# A nanobody against a P27 family phage terminase small subunit

Target, the P27 family phage terminase small subunit from the Terrabacteria group: MIDERVMEEYERLVDLFKDVEENKTKLVDELLMKAAFLKVQLDELEFSLKKNGAIQYSNKGNMRESVTYKTYLKTLTVYQGIIKTLSIVMGKNTIDDDDEFDEFLRSANL

Starting nanobody, numbered sequentially rather than by an antibody scheme: QVQLVESGGGLVQPGRSLRLSCAASGYTVSSYYSAWYRQAPGKQRELVASIFSAGLLDYADSVKGRFTISRDNGKNTVYLQMNSLKPEDTAVYYCNVGRKDYWGQGTQVTVSS

The predicted pose of the binder on its target:
């Protein structure tokens, strides 16, 4: 027979984590919104880069990186940083329930 | 259905200016990538200028400082302001928009003495 004091403490712990879980959801939602915005920008930049290349040439043949490519690299770095933060936040809290997050990481090509 | 109408081309003397317009329907210019390309006789089509949905601008080296791409979201129109025109700018200019690679019919720009 399970001790009733153990059950009471279990119920208190469940209640305590309700508020933490709600706050965690708000933080994840903000990070997901930022990631979504950056992903759209990356898609547009990649569309242009696939058509036009990353390198421009002057009339004398000197090469330089386009503004499009420079911005792509910077944006990708920030995006990957947000994805890494999401991985840490979600992975540390629900090891067995990571399947949705793992699928998200695969869709982001990380 | 996406439709693009380029206008504003013409014959002008070197050093003069033209403003090209690309009026879009079925497509919201503020929401998507837009670009101007040009094709001179016997040459491949080349990128002139780009405007990204978040407002980033990029230019070919040959037109940087002389040409300006812009948009008016209220009119759903993309512009190319072309200043200090040179004979080398003679080409058919095309508007290209969106992720599905939509093109307009083109407008002729001729810069000649």
């Amino acid at each position: 027979m399970i001790d009733e004091r153990v059950m009471e403490e279990y119920e208190r712990l469940v209640d305590l984590f309700k508020d933490v879980e709600e706050n965690k959801t708000k933080l994840v939602d903000e990070l997901l919104m930022k990631a979504a915005f950056l992903k759209v920008q990356l898609d547009e930049l990649e569309f242009s880069l696939k058509k036009n290349g990353a390198i421009q040439y002057s009339n004398k043949g000197n090469m330089r990186e386009s503004v499009t490519y420079k911005t792509y690299l910077k944006t990708l770095t920030v995006y990957q940083g947000i994805i890494k933060t999401l991985s840490i936040v979600m992975g540390k809290n629900t090891i067995d329930d990571d399947d949705e997050f793992d699928e998200f990481l695969r869709s982001a090509n990380l | 259905q996406v439709q693009l109408v380029e206008s504003g081309g013409g014959l002008v003397q070197p050093g003069r200016s033209l403003r090209l317009s690309c009026a879009a329907s079925g497509y919201t210019v503020s929401s998507y990538y837009s670009a101007w390309y040009r094709q001179a006789p016997g040459k491949q089509r080349e990128l002139v200028a780009s405007i990204f949905s978040a407002g980033l601008l990029d230019y070919a080296d040959s037109v940087k400082g002389r040409f300006t791409i812009s948009r008016d979201n209220g009119k759903n129109t993309v512009y190319l302001q072309m200043n200090s025109l040179k004979p080398e700018d003679t080409a058919v200019y095309y508007c290209n928009v969106g992720r599905k690679d939509y093109w307009g019919q083109g407008t002729q720009v001729t810069v000649s003495s």

All structures and outcomes here are computed rather than measured, and real binding may differ.

## Ser53→Thr

Ser53→Thr, in the nanobody's CDR2, seems to hurt predicted binding. Serine hydrogen-bonds to target Glu44 through both backbone and side chain. Threonine keeps both bonds and adds packing against Glu44, so the contacts do not explain the loss. The starting design remains the template, the best design so far, on which the next variant is built.

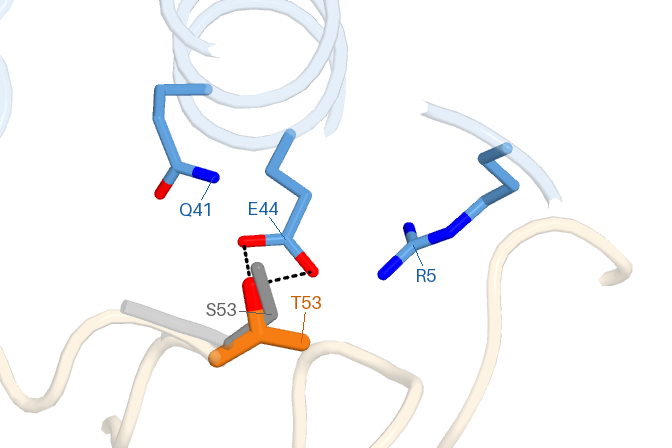
Ser53→Thr near target Arg5, Gln41 and Glu44, with the old side chain gray, the new one orange and target residues blue. These views use one predicted model apiece and draw its polar contacts as dashes; only those that persist from model to model count as bonds in the text.

## Arg99→Phe and Asp101→Lys

According to the prediction, the variant with Arg99→Phe and Asp101→Lys in CDR3 binds worse than the template. Arg99 only grazes target Phe47, while Asp101 packs against it and forms a salt bridge with target Lys51. The variant adopts a different pose, with Phe99 against target Glu4, Met7 and Glu11, and Lys101 paired with Glu11. Reversing the charge beside Lys51 may disfavor the original pose, but the two effects cannot be separated.

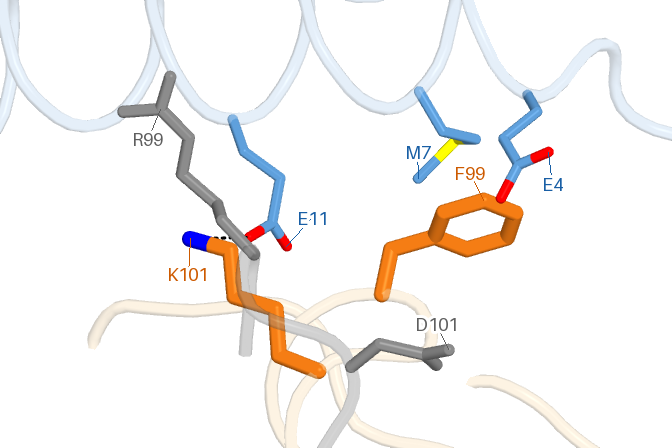
Arg99→Phe and Asp101→Lys near target Glu4, Met7 and Glu11, with the old binder overlaid on the new pose.

## Asp58→Ser

Carrying Asp58→Ser, the nanobody is predicted to bind far worse than the template. This CDR2 aspartate packs against target Val67 and hydrogen-bonds to the backbone of Val67 and Thr68, as well as to the Thr68 side chain. With serine, no reliable pose emerges. A short hydroxyl probably cannot replace a carboxylate that accepts several hydrogen bonds at once.

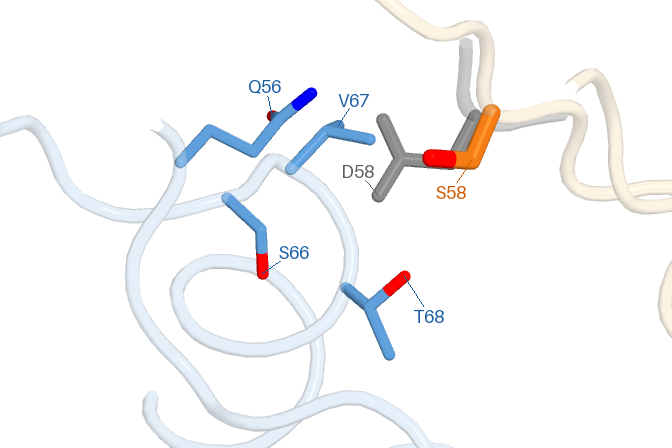
Asp58→Ser near target Gln56, Ser66, Val67 and Thr68.

## Gly98→Tyr

The Gly98→Tyr variant behaves as an improved binder in the prediction. Glycine, in CDR3, scarcely reaches target Phe47, whereas tyrosine packs against both Phe47 and Glu44. Nanobody Trp103 also gains contact with target Lys51. The ring plausibly covers helix surface that glycine leaves bare. This variant becomes the template.

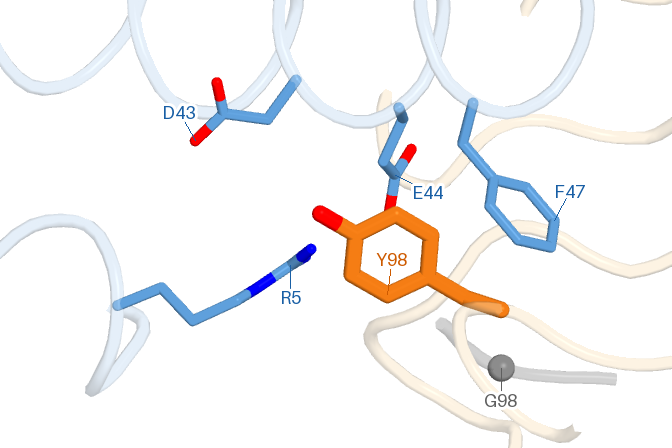
Gly98→Tyr near target Arg5, Asp43, Glu44 and Phe47.

## Leu56→Ser and Asp58→Glu

The variant with Leu56→Ser and Asp58→Glu is expected to bind far more weakly than the template. In CDR2, Leu56 rests on target Val67 and Thr71, and Asp58 hydrogen-bonds to Thr68. The variant has no dependable pose. Serine removes hydrophobic bulk, and glutamate keeps the charge but extends its reach, so either could be responsible.

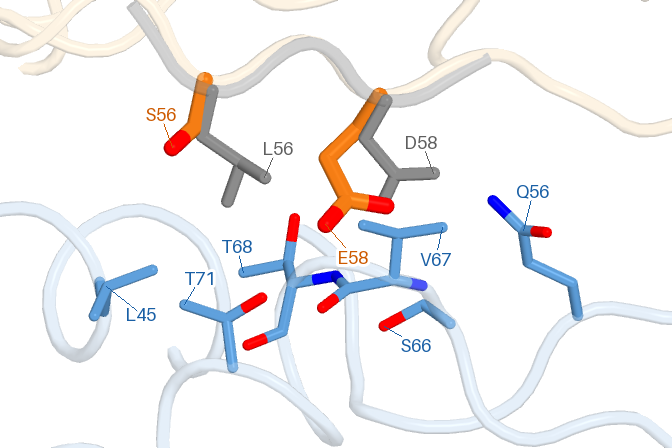
Leu56→Ser and Asp58→Glu overlaid on the template's pose, near target Val67, Thr68 and Thr71.

## Ser31→Asp and Tyr59→Pro

The nanobody bearing Ser31→Asp and Tyr59→Pro is predicted to engage the target far less tightly than the template does. Both original residues use backbone hydrogen bonds, Ser31 in CDR1 to target Arg5 and Tyr59 in CDR2 to target Gln56. The variant cannot be placed with confidence. Proline lacks an amide hydrogen and may distort the backbone, though the new charge at position 31 could also contribute.

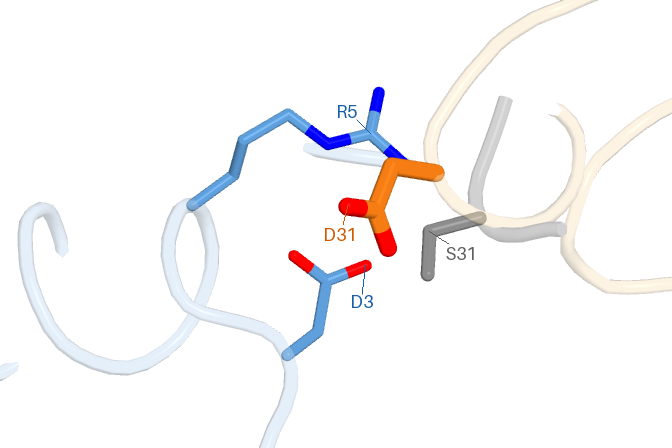
Ser31→Asp overlaid on the template's pose, near target Asp3 and Arg5.

## Asp58→Phe and Asn96→Leu

Together, Asp58→Phe and Asn96→Leu appear to weaken predicted binding. Phe58 packs against target Gln56, Ser66 and Val67 but gives up the hydrogen bonds to Thr68. In CDR3, Leu96 replaces a hydrogen bond to target Lys51 with packing on Lys51 and Phe47.

Elsewhere, nanobody Asp61 gains a hydrogen bond to target Gln56, while Tyr37 and Leu56 lose their packing on target Asn52 and Val67, respectively. The new nonpolar contacts apparently do not repay these losses, although neither substitution can be singled out.

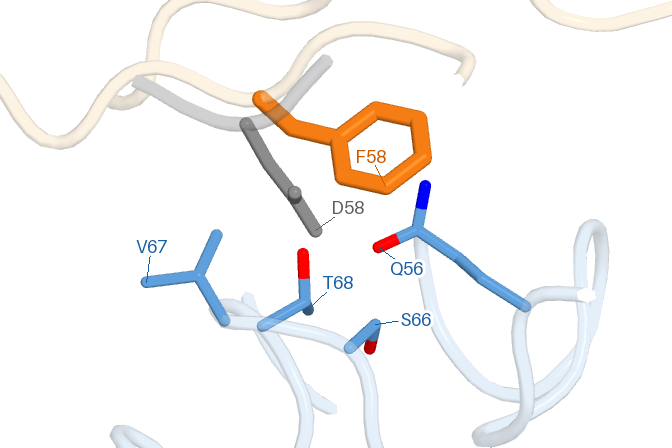
Asp58→Phe near target Gln56, Ser66, Val67 and Thr68.

## Ala54→Thr

The prediction has the Ala54→Thr variant binding about as well as the template. Alanine, in CDR2, lies just within reach of target Phe37 and Gln41, and threonine packs against Gln41. That added contact seems to be worth little by itself, and the template keeps alanine.

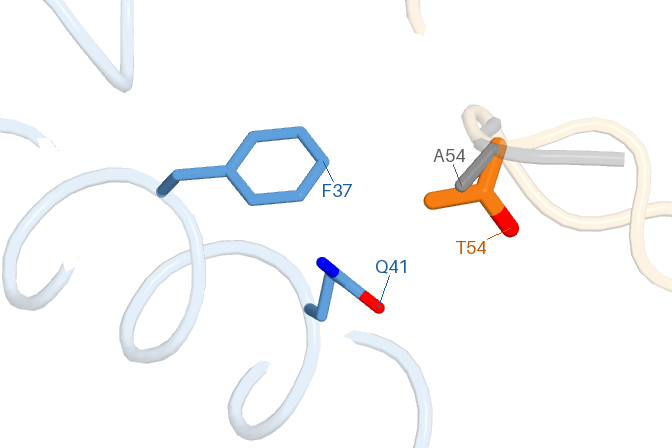
Ala54→Thr near target Phe37 and Gln41.

## Phe52→Pro

With Phe52→Pro, the nanobody is expected to bind far worse than the template. This CDR2 ring bridges two helical segments of the target, touching Glu44, Leu45 and Ser48 on one and Thr68 on the other. Proline yields no credible pose, probably because it removes that broad contact and may also strain the backbone.

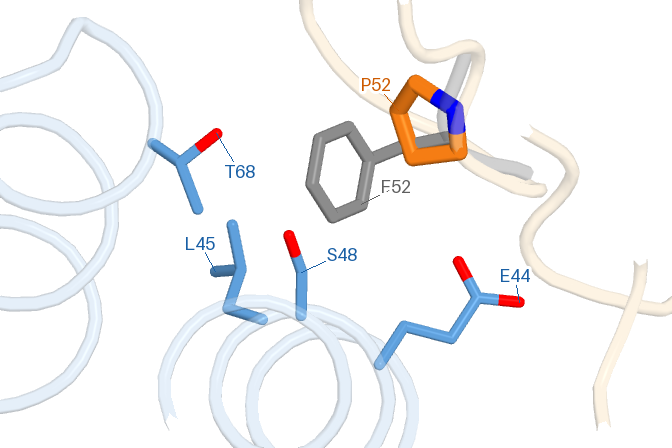
Phe52→Pro overlaid on the template's pose, near target Glu44, Leu45, Ser48 and Thr68.

## Tyr33→Trp

The Tyr33→Trp variant is modelled as roughly equivalent to the template. Both CDR1 residues make a backbone hydrogen bond to target Glu44 and pack against Glu44, Phe47 and Ser48. Tryptophan loses the hydrogen bond to Ser48 but reaches target Lys51, and nanobody Arg99 settles against Phe47. The extra packing may offset the lost bond. Tyrosine is retained.

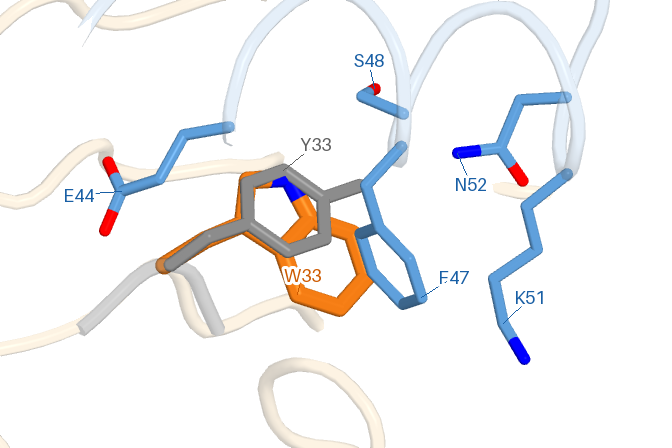
Tyr33→Trp near target Glu44, Phe47, Ser48, Lys51 and Asn52.

## Ala54→Thr and Asn96→Glu

The variant combining Ala54→Thr and Asn96→Glu is predicted to show stronger binding than the template. Thr54 again packs against target Gln41. Glu96 turns a neutral hydrogen bond with target Lys51 into a salt bridge and packs against Lys51 and Phe47, while nanobody Trp103 loses its contact with Lys51.

Because Ala54→Thr alone made little difference, the gain probably comes from the charge pair, though Glu96 is not tested without Thr54. Both substitutions join Tyr98 in the new template.

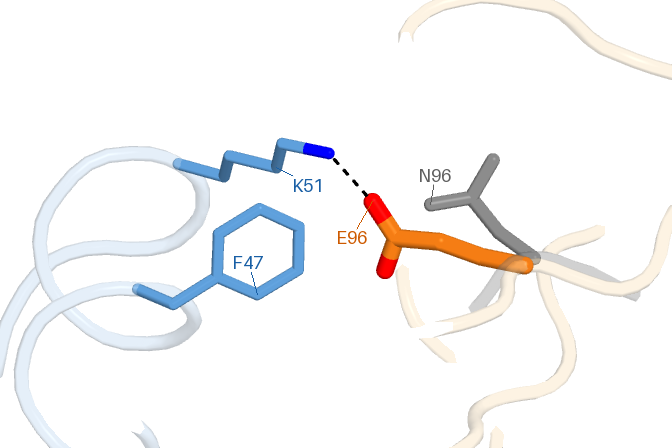
Asn96→Glu near target Phe47 and Lys51.

## Ser31→Tyr

Bearing Ser31→Tyr, the modelled nanobody engages the target about as tightly as the template does. In this template, serine only brushes target Met1, Arg5 and Glu44. Tyrosine packs against Met1 and makes a backbone hydrogen bond to Arg5. Contacts with a possibly mobile chain end may count for little, and serine stays.

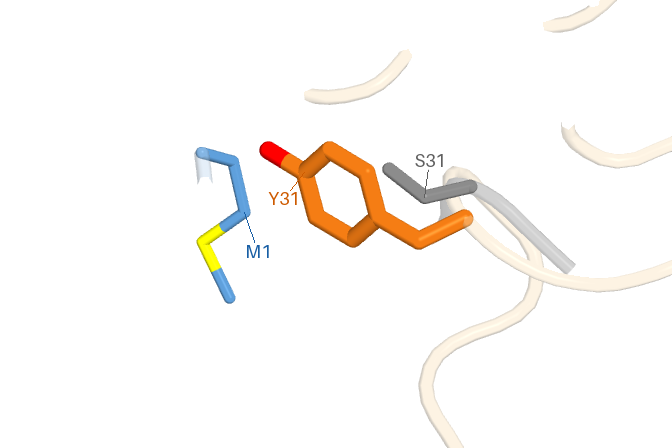
Ser31→Tyr near target Met1.

## Phe52→Lys

Phe52→Lys seems to harm predicted binding severely. The ring's packing against target Glu44, Leu45, Ser48 and Thr68 gives way to an undetermined pose. Lysine could in principle pair with Glu44, but like proline it lacks a flat aromatic face, which this site appears to need.

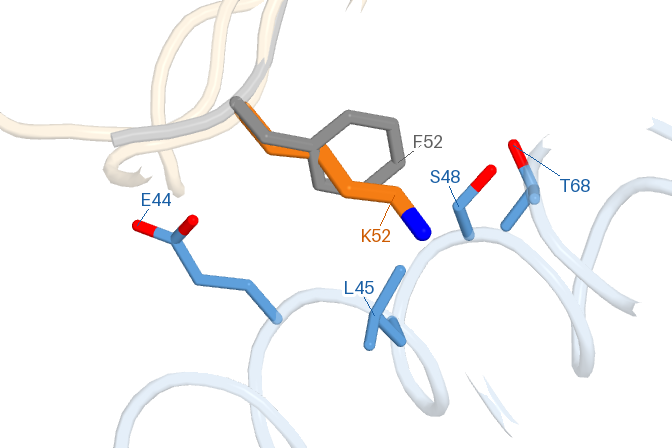
Phe52→Lys overlaid on the template's pose, near target Glu44, Leu45, Ser48 and Thr68.

## Tyr33→Thr

According to the prediction, the Tyr33→Thr variant binds far worse than the template. Tyrosine lies across target Glu44, Phe47 and Ser48, and without it no reliable pose is found. Threonine has a hydroxyl but little reach. Since tryptophan is tolerated without the hydrogen bond to Ser48, a large ring is probably the main requirement.

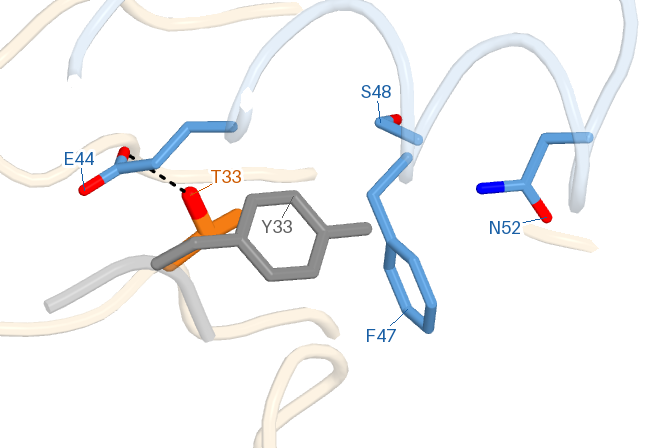
Tyr33→Thr near target Glu44, Phe47, Ser48 and Asn52.

## Ser53→Gly and Leu56→Gly

Carrying Ser53→Gly and Leu56→Gly, the nanobody is predicted to bind far worse than the template. The pair removes the hydroxyl that bonds to target Glu44 and the side chain that covers target Val67 and Thr71, leaving the pose unresolved. Two glycines may also loosen CDR2. The share of each is unknown.

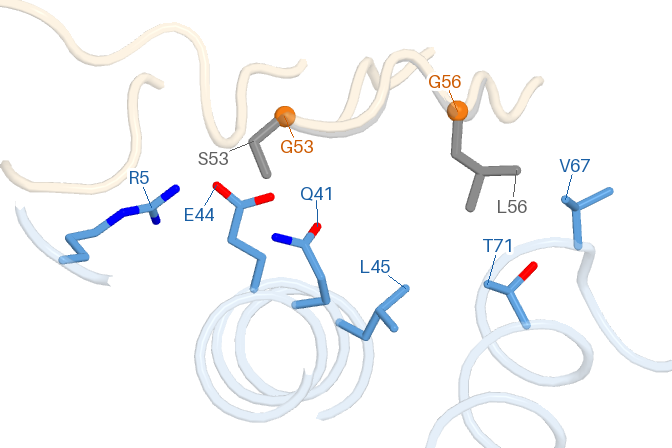
Ser53→Gly and Leu56→Gly overlaid on the template's pose, near target Glu44, Val67 and Thr71.

## Ser53→Val and Tyr98→Gly

The variant with Ser53→Val and Tyr98→Gly behaves as a severely compromised binder in the prediction. Val53 packs against target Glu44 and keeps the backbone hydrogen bond, but loses the side-chain one. Gly98 gives up tyrosine's packing on target Asp43, Glu44 and Phe47. Nanobody Asp101 regains a salt bridge with target Lys51, evidently too little to compensate. Both substitutions may contribute, since one undoes an earlier gain and the other is branched like the unfavorable Thr53.

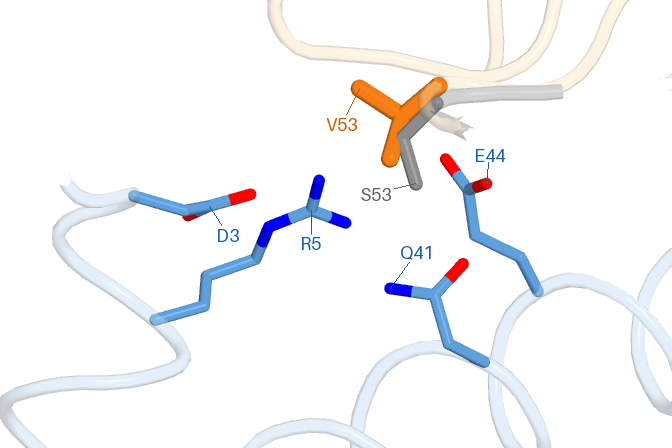
Ser53→Val near target Asp3, Arg5, Gln41 and Glu44.

## Tyr32→Pro and Tyr98→Arg

Far weaker binding than the template's is expected of the variant with Tyr32→Pro and Tyr98→Arg. In CDR1, Tyr32 packs against target Arg5, whereas proline makes no consistent contact. Arg98 only skims target Phe47 and forms no salt bridge with the nearby Asp43 or Glu44. Nanobody Glu96 also loses its packing on target Lys51. The loss of either ring, or a bend from proline, could account for the result.

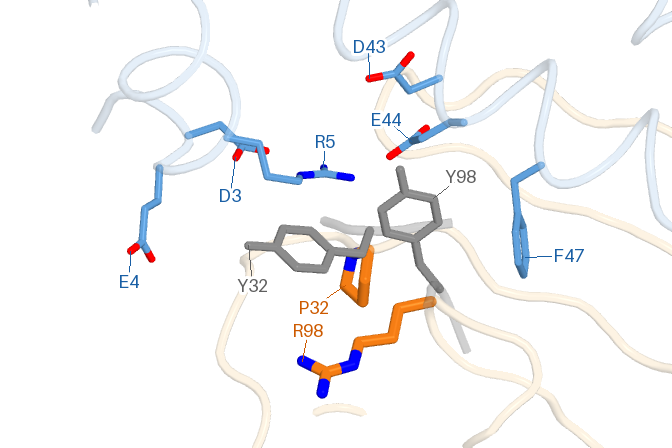
Tyr32→Pro and Tyr98→Arg near target Arg5, Asp43, Glu44 and Phe47.

## Arg99→Lys

The nanobody bearing Arg99→Lys is predicted to hold the target about as tightly as the template does. Lysine keeps the positive charge and packs against target Phe47, which arginine only grazes. This CDR3 position seems peripheral, and arginine is kept.

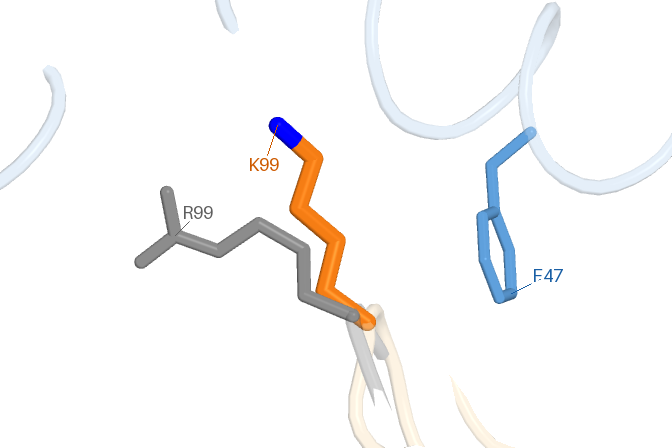
Arg99→Lys near target Phe47.

## Leu56→Asn

Leu56→Asn appears to reduce predicted binding sharply. Leucine packs against target Val67 and Thr71, while asparagine keeps only a slight touch on Thr71. Nanobody Tyr37 also loses its packing on target Asn52. The two side chains are similar in size, so this isolated substitution suggests that leucine's hydrophobic character is what matters.

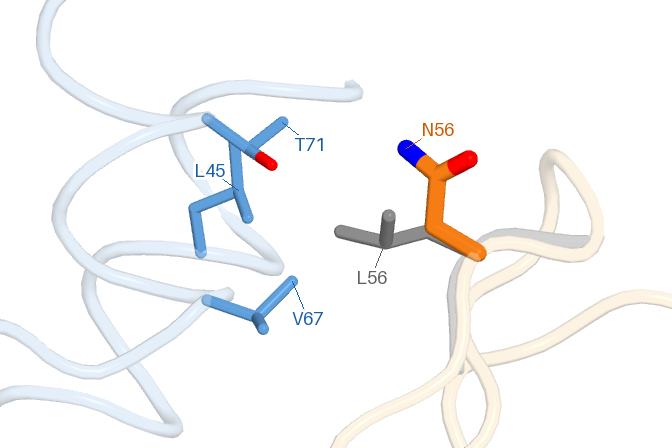
Leu56→Asn near target Leu45, Val67 and Thr71.

## The final design and what the target favors

The best design carries Ala54→Thr, Asn96→Glu and Gly98→Tyr. It is predicted to bind far better than the starting nanobody, with a moderately confident interface.

Final sequence: QVQLVESGGGLVQPGRSLRLSCAASGYTVSSYYSAWYRQAPGKQRELVASIFSTGLLDYADSVKGRFTISRDNGKNTVYLQMNSLKPEDTAVYYCEVYRKDYWGQGTQVTVSS

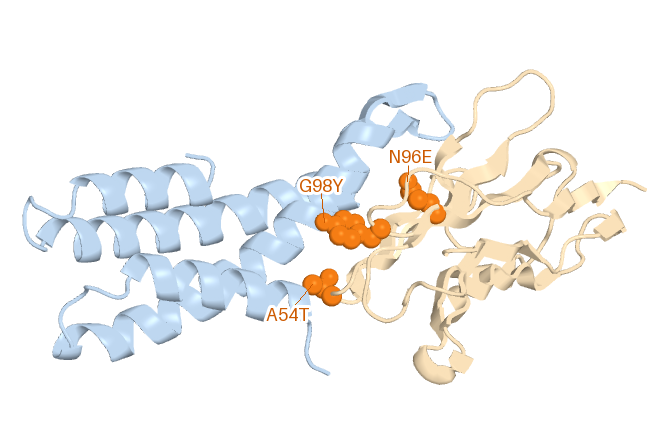
The final complex, with the target pale blue, the nanobody pale orange and the side chains changed from the start as orange spheres.

The predictions favor aromatic cover for the target helix from Asp43 to Ser48: phenylalanine at nanobody position 52, tyrosine or tryptophan at 33, and tyrosine at 98. At the target's Val67–Thr71 segment, they favor hydrophobic leucine at nanobody position 56 and hydrogen-bonding aspartate at 58. Serine at 53 suits target Glu44, and glutamate at 96, alongside Thr54, appears to suit target Lys51. Framework residues complete the modelled interface, with Tyr37 and Leu47 against target Asn52 and Asp61 paired with target Arg64, though none is varied here.

Nanobody positions 31, 54 and 99 tolerate tyrosine, threonine and lysine, respectively, without a clear predicted gain. The predictions disfavor replacing the rings at 33 and 52 with nonaromatic residues, making 56 polar, shortening 58 or branching 53. Every variant that introduces proline also fares much worse in the predictions, although proline is tested alone only at position 52.